# Design review of a minibinder against a bacterial metal-binding protein

The target is a bacterial metal-binding protein: MGSVEEYCQRALERGVDGAKVIDPRSVAIAEWVRLKCQFGCPGFGRSHCCPPHTPTPEVTQKVINSYQKAILLHRRITHGIKRREETKQFNEILVRLEMDIFLEGYYKAWSMTSGPCRLCKECDLNNLCKHGMEARPSMEACGVDVYKTARENGFPIQVVKTHEEEQNIFGLILVE

The starting minibinder is: MSKEEQVEEAKRAAKRVMEKMIKNHGLDYPDRALVRRMLRYAAVEKGWDFDDEDEEDIIDFLLN

All structures and outcomes described here are computed predictions, not experimental measurements.

1. With binder lysine 20 changed to alanine and histidine 25 to glutamate, predicted recognition of the target is far poorer than in the parent sequence. In the parent's first helix, Lys20 forms a salt bridge with target Glu104, while His25 rests against the target loop of Gly105, Tyr106 and Tyr107. The variant has no reliable bound structure. Removing a positive charge and adding a negative one near an acidic residue may be responsible.

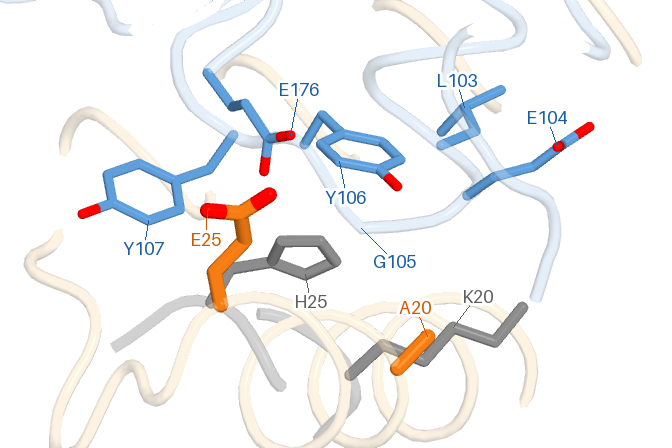
Lysine 20 to alanine and histidine 25 to glutamate, with old side chains gray, new ones orange, and target residues, including Glu104 and Tyr107, blue. Dashes in these pictures mark polar contacts in a single prediction; the discussion ignores those that don't recur across predictions.

2. Lysine 15 to arginine with alanine 42 to tyrosine, assessed against the target: essentially no change in predicted affinity. Position 15, in the first helix, makes no lasting contact with either side chain. In the second helix, Tyr42 leans on target Leu103, which alanine only grazes, but the added contact brings no evident benefit. The parent sequence stays.

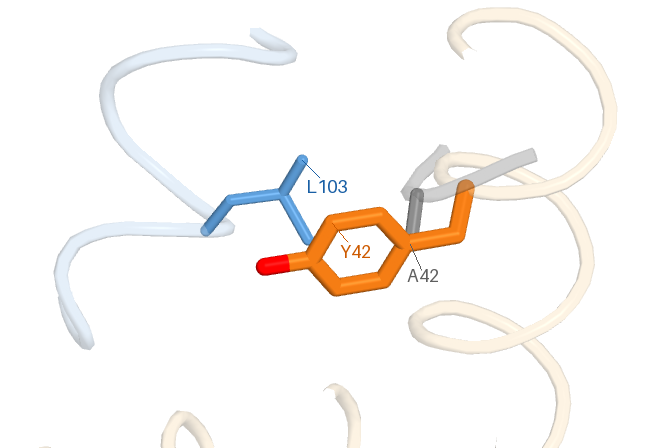
Alanine 42 to tyrosine, beside target Leu103.

3. Here is what histidine 25 to glutamate and methionine 38 to valine do to this binder: they sharply lower predicted affinity. The parent's Met38 reaches from the second helix to target Phe102. Valine is shorter and less suited to a helix, so it could compound the loss of the His25 ring, but the variant's placement is too uncertain to tell.

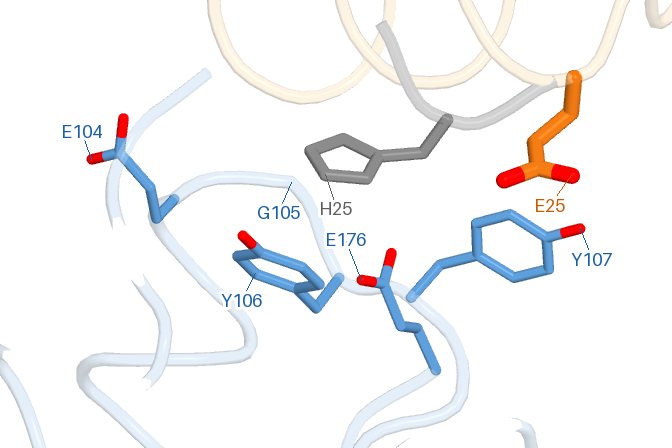
Histidine 25 to glutamate, overlaid on the parent's pose near target Gly105, Tyr106 and Tyr107.

4. In the variant with arginine 37 to methionine and glutamate 45 to proline, modelled recognition is much poorer than in the parent sequence. Binder Arg37 pairs with target Glu98, lies against Phe102 and Met133, and hydrogen-bonds to the Ala109 backbone. Methionine cannot supply those polar interactions, and proline may distort the second helix. Either could explain why no dependable complex emerges.

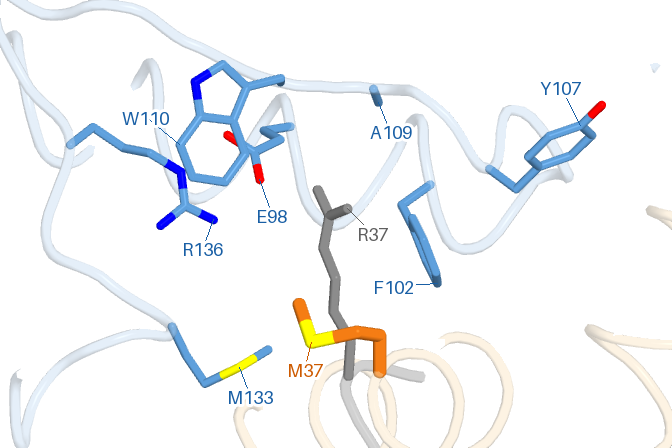
Arginine 37 to methionine, with target Glu98, Phe102, Ala109 and Met133.

5. Histidine 25 to glutamate with alanine 42 to tyrosine, set against the target: a large loss in predicted affinity. The binder has no well-defined position on the target. Because Tyr42 is tolerated in variant 2, the likelier cause is the exchange of the His25 ring for a carboxylate beside the target's tyrosine loop.

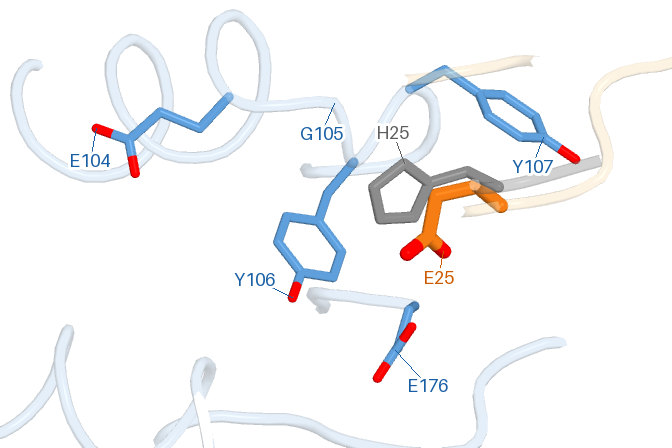
Histidine 25 to glutamate, with target Glu104, Tyr106, Tyr107 and Glu176.

6. Changing arginine 37 to tyrosine and glutamate 45 to aspartate lowers this binder's expected affinity. Tyr37 keeps the contacts with target Phe102 and Met133 and hydrogen-bonds to Glu98 and Arg136, but gives up the salt bridge and backbone bond. Whereas binder Glu45 sits near the like-charged target Asp100, Asp45 pairs with target Arg96 and touches Met99 and Leu103. That exchange looks favorable, suggesting that the cost lies in losing arginine.

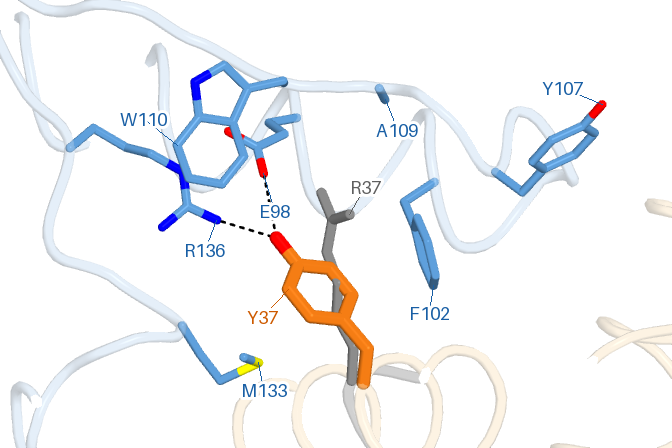
Arginine 37 to tyrosine, among target Glu98, Phe102, Met133 and Arg136.

7. With leucine 27 changed to isoleucine and tyrosine 41 to phenylalanine, predicted recognition is poorer than in the parent sequence. Binder loop residue 27 still touches target Tyr107. In the second helix, Phe41 retains the ring's contacts with target Met99, Phe102, Leu103 and Met133, but cannot hydrogen-bond to Glu98 and Arg136. Binder Arg37 also loses touch with target Met133. The missing hydroxyl is a plausible cause, though it is not tested alone.

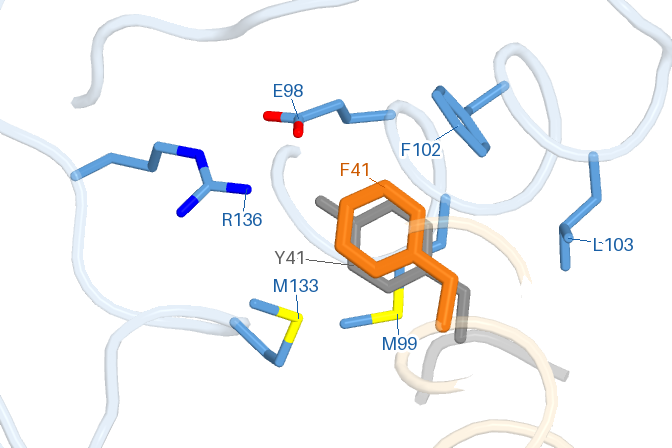
Tyrosine 41 to phenylalanine, among target Glu98, Met99, Phe102 and Arg136.

8. Lysine 20 to methionine with glutamate 45 to histidine, assessed against the target: little change in computed affinity. Met20 stays against target Glu104 without the salt bridge. His45 replaces the repulsion at target Asp100 with a hydrogen bond and also meets target Leu103. A loss and a gain may cancel, or both may be minor. Neither replacement is kept.

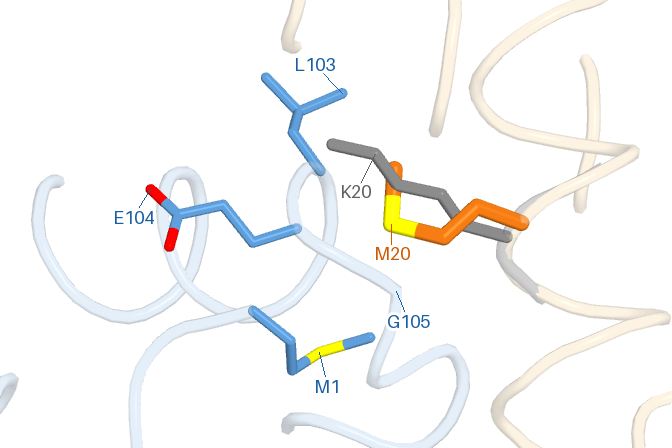
Lysine 20 to methionine, near target Leu103, Glu104 and Gly105.

9. Here is what asparagine 24 to tryptophan and histidine 25 to leucine do: they greatly reduce predicted affinity. In the parent, Asn24 has no stable contact with the target, while neighboring His25 covers the tyrosine loop. The variant yields no trustworthy complex, so the added bulk of tryptophan and the loss of histidine both remain possible causes.

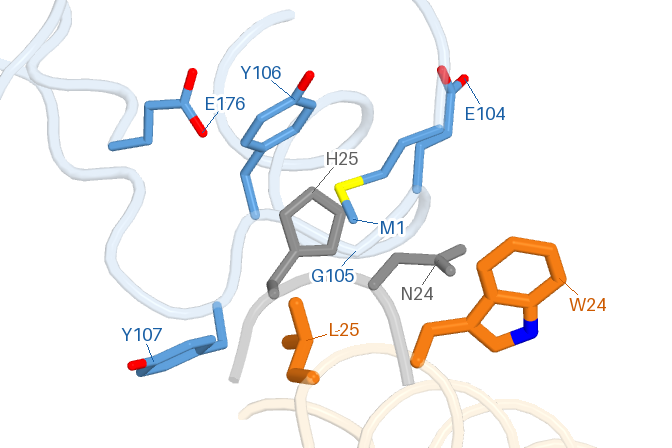
Asparagine 24 to tryptophan and histidine 25 to leucine, near target Met1, Tyr106 and Tyr107.

10. In the variant with lysine 20 to asparagine and histidine 25 to leucine, modelled recognition falls far below that of the parent sequence. Its bound position is again unresolved. Variant 8 tolerates losing the Lys20 salt bridge, which points toward Leu25. Hydrophobicity alone seems a poor substitute for histidine's flat, polar ring.

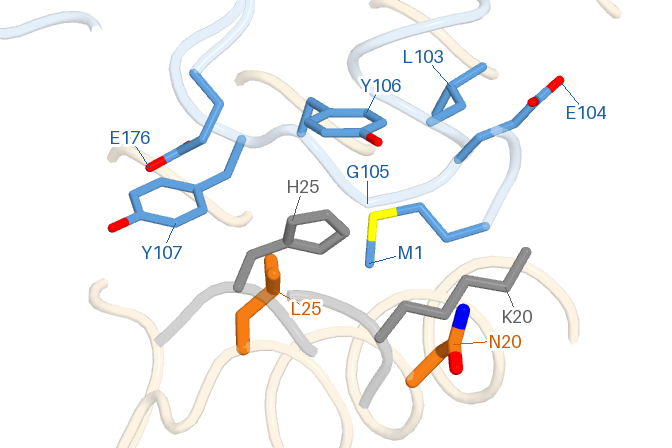
Lysine 20 to asparagine and histidine 25 to leucine, with target Glu104, Gly105, Tyr106 and Tyr107.

11. Methionine 38 to isoleucine with glutamate 45 to aspartate, set against the target: a gain in predicted affinity. Ile38 preserves the hydrophobic contact with target Phe102. Asp45 remains near target Asp100 but adds a salt bridge to target Arg96, and binder Asn24 and His25 now touch target Met1. The new charge pair may help, as may the fit of isoleucine. Both replacements enter the parent sequence.

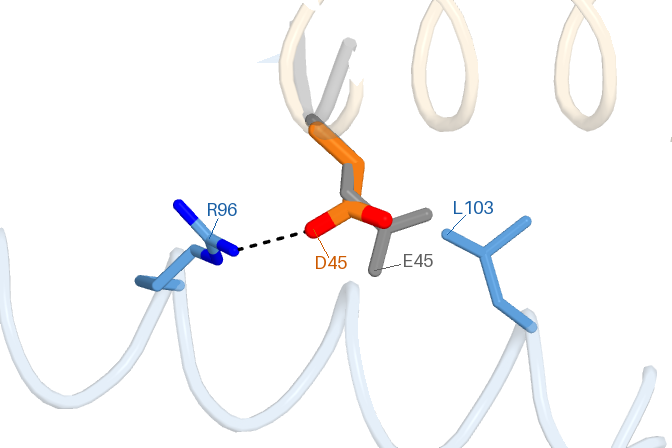
Glutamate 45 to aspartate, with target Arg96 and Leu103.

12. Changing valine 44 to isoleucine and aspartate 45 to leucine greatly raises this binder's predicted affinity. In the second helix, Ile44 keeps valine's contact with target Met99 and extends to target Glu134. Leu45 gives up the salt bridge, lies against target Arg96 and Met99, and removes the negative charge beside Asp100. The contacts with target Met1 disappear, as does that between binder Arg37 and target Met133. Better nonpolar coverage of Met99 and less repulsion probably outweigh these losses, although neither replacement is isolated. Both are carried into the parent sequence.

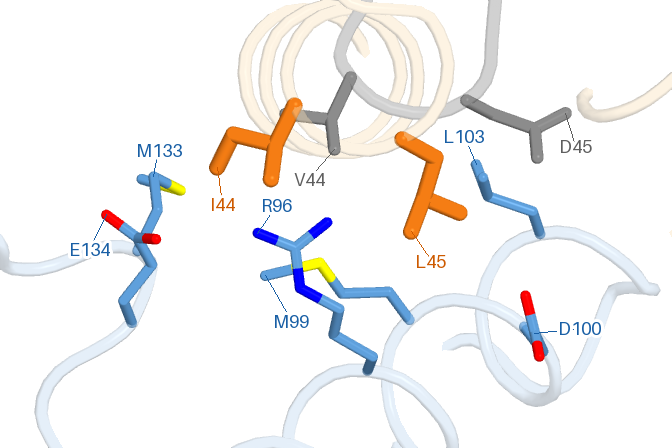
Valine 44 to isoleucine and aspartate 45 to leucine, with target Arg96, Met99, Asp100 and Glu134.

13. With histidine 25 changed to glutamate and arginine 40 to lysine, expected recognition is far poorer than in the parent sequence. Lys40, in the second helix, touches target Met133 just as arginine does. Glu25 stays against target Tyr106 and Tyr107, but loses Gly105 and comes close to target Glu176. Repulsion and a less complete fit to the loop are reasonable explanations.

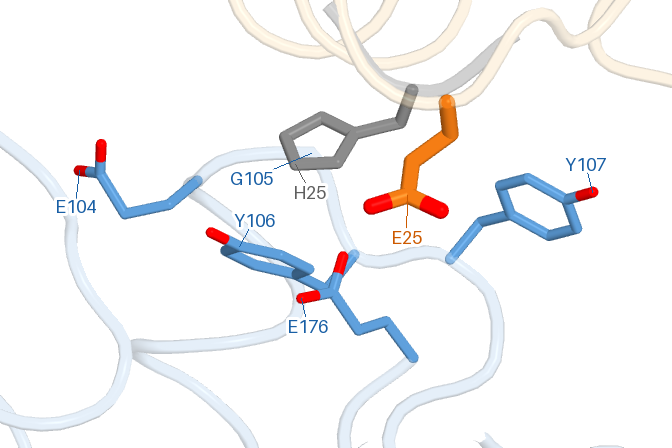
Histidine 25 to glutamate, beside target Gly105, Tyr106, Tyr107 and Glu176.

14. Histidine 25 to glutamate with leucine 34 to isoleucine, assessed against the target: a large loss in modelled affinity. Glu25 hydrogen-bonds to target Tyr107 and pairs with Lys108, but leaves Gly105 and Tyr106. In the second helix, Ile34 loses leucine's hold on target Phe102 and Tyr107. Binder Lys20 also separates from target Glu104, and binder Met21 from target Phe102. The binder appears to shift, and new contacts around Tyr107 seem unable to repay the lost packing.

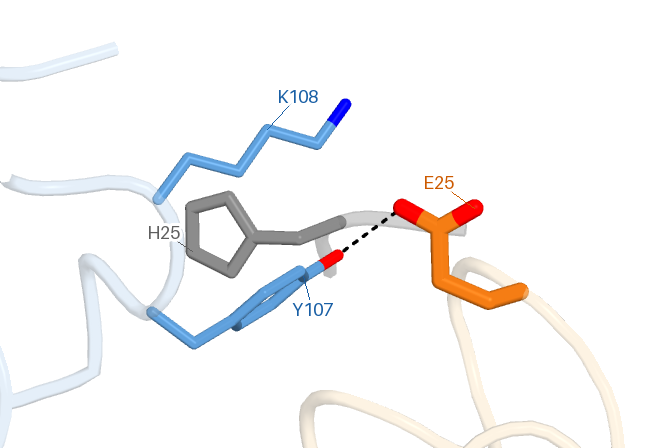
Histidine 25 to glutamate, with the parent overlaid on the variant's pose near target Tyr107 and Lys108.

15. Here is what methionine 21 to tyrosine and isoleucine 38 to leucine do: they steeply lower predicted affinity. From the first helix, Met21 spans target Phe102, Gly105 and Tyr107, whereas Tyr21 reaches only Tyr107. Ile38 touches target Phe102 and Leu103 in the current parent, whereas Leu38 keeps only Leu103. The salt bridges from binder Lys20 and Arg37 also break. Side-chain shape around Phe102 appears to matter for seating the wider interface.

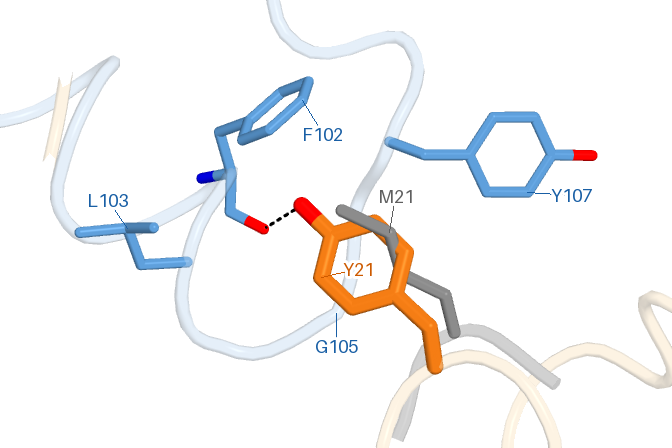
Methionine 21 to tyrosine, with target Phe102, Leu103, Gly105 and Tyr107.

16. In the variant with lysine 20 to alanine and asparagine 24 to arginine, predicted recognition is about equal to that of the parent sequence, which is retained. Ala20 loses the salt bridge and merely brushes target Glu104 and Gly105. Arg24 just reaches Glu104, where asparagine has no lasting contact. The bridge looks dispensable unless arginine compensates, which suggests that Glu25 is the main problem in variant 1.

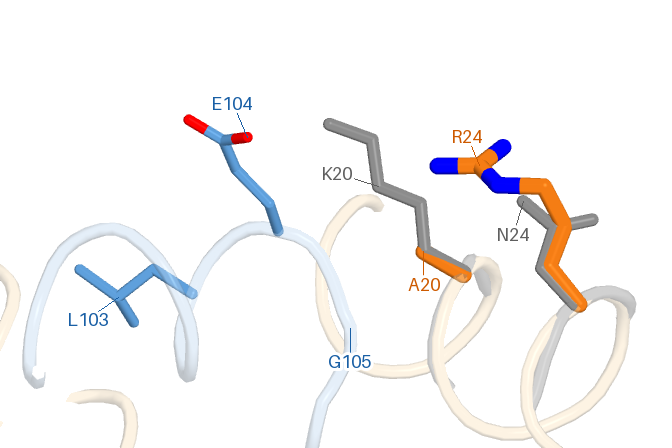
Lysine 20 to alanine and asparagine 24 to arginine, near target Leu103, Glu104 and Gly105.

The best design overall is variant 12, which carries methionine 38 to isoleucine, valine 44 to isoleucine and glutamate 45 to leucine relative to the start. Its predicted binding is far better than that of the starting design, and its interface is modelled with confidence.

Its sequence is: MSKEEQVEEAKRAAKRVMEKMIKNHGLDYPDRALVRRILRYAAILKGWDFDDEDEEDIIDFLLN

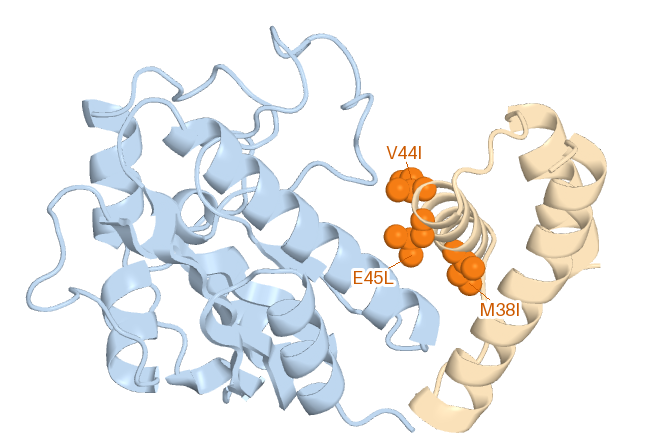
The whole final complex, with the target pale blue, the binder pale orange, and side chains that differ from the start as orange spheres.

The predictions favor a binder that covers target Met99, Phe102, Leu103 and Tyr107 with closely fitting nonpolar side chains. Binder Val17, Met21, Leu27, Leu34 and Ile38 supply much of this surface, and Ile44 with Leu45 extends it over Met99 without placing an acid beside target Asp100. Two binder positions appear to need polar chemistry as well: arginine at 37, for target Glu98 and the Ala109 backbone, and tyrosine at 41, whose hydroxyl engages target Glu98 and Arg136. Binder positions 15, 20 and 42 look more permissive.

The predictions also favor keeping binder His25 against the target's tyrosine loop. Every variant with glutamate or leucine there fares far worse, although each carries a second replacement. Other choices to avoid, on similarly paired evidence, are proline at binder position 45 and replacements at 21, 34 or 38 that give up contact with target Phe102, even when they look conservative.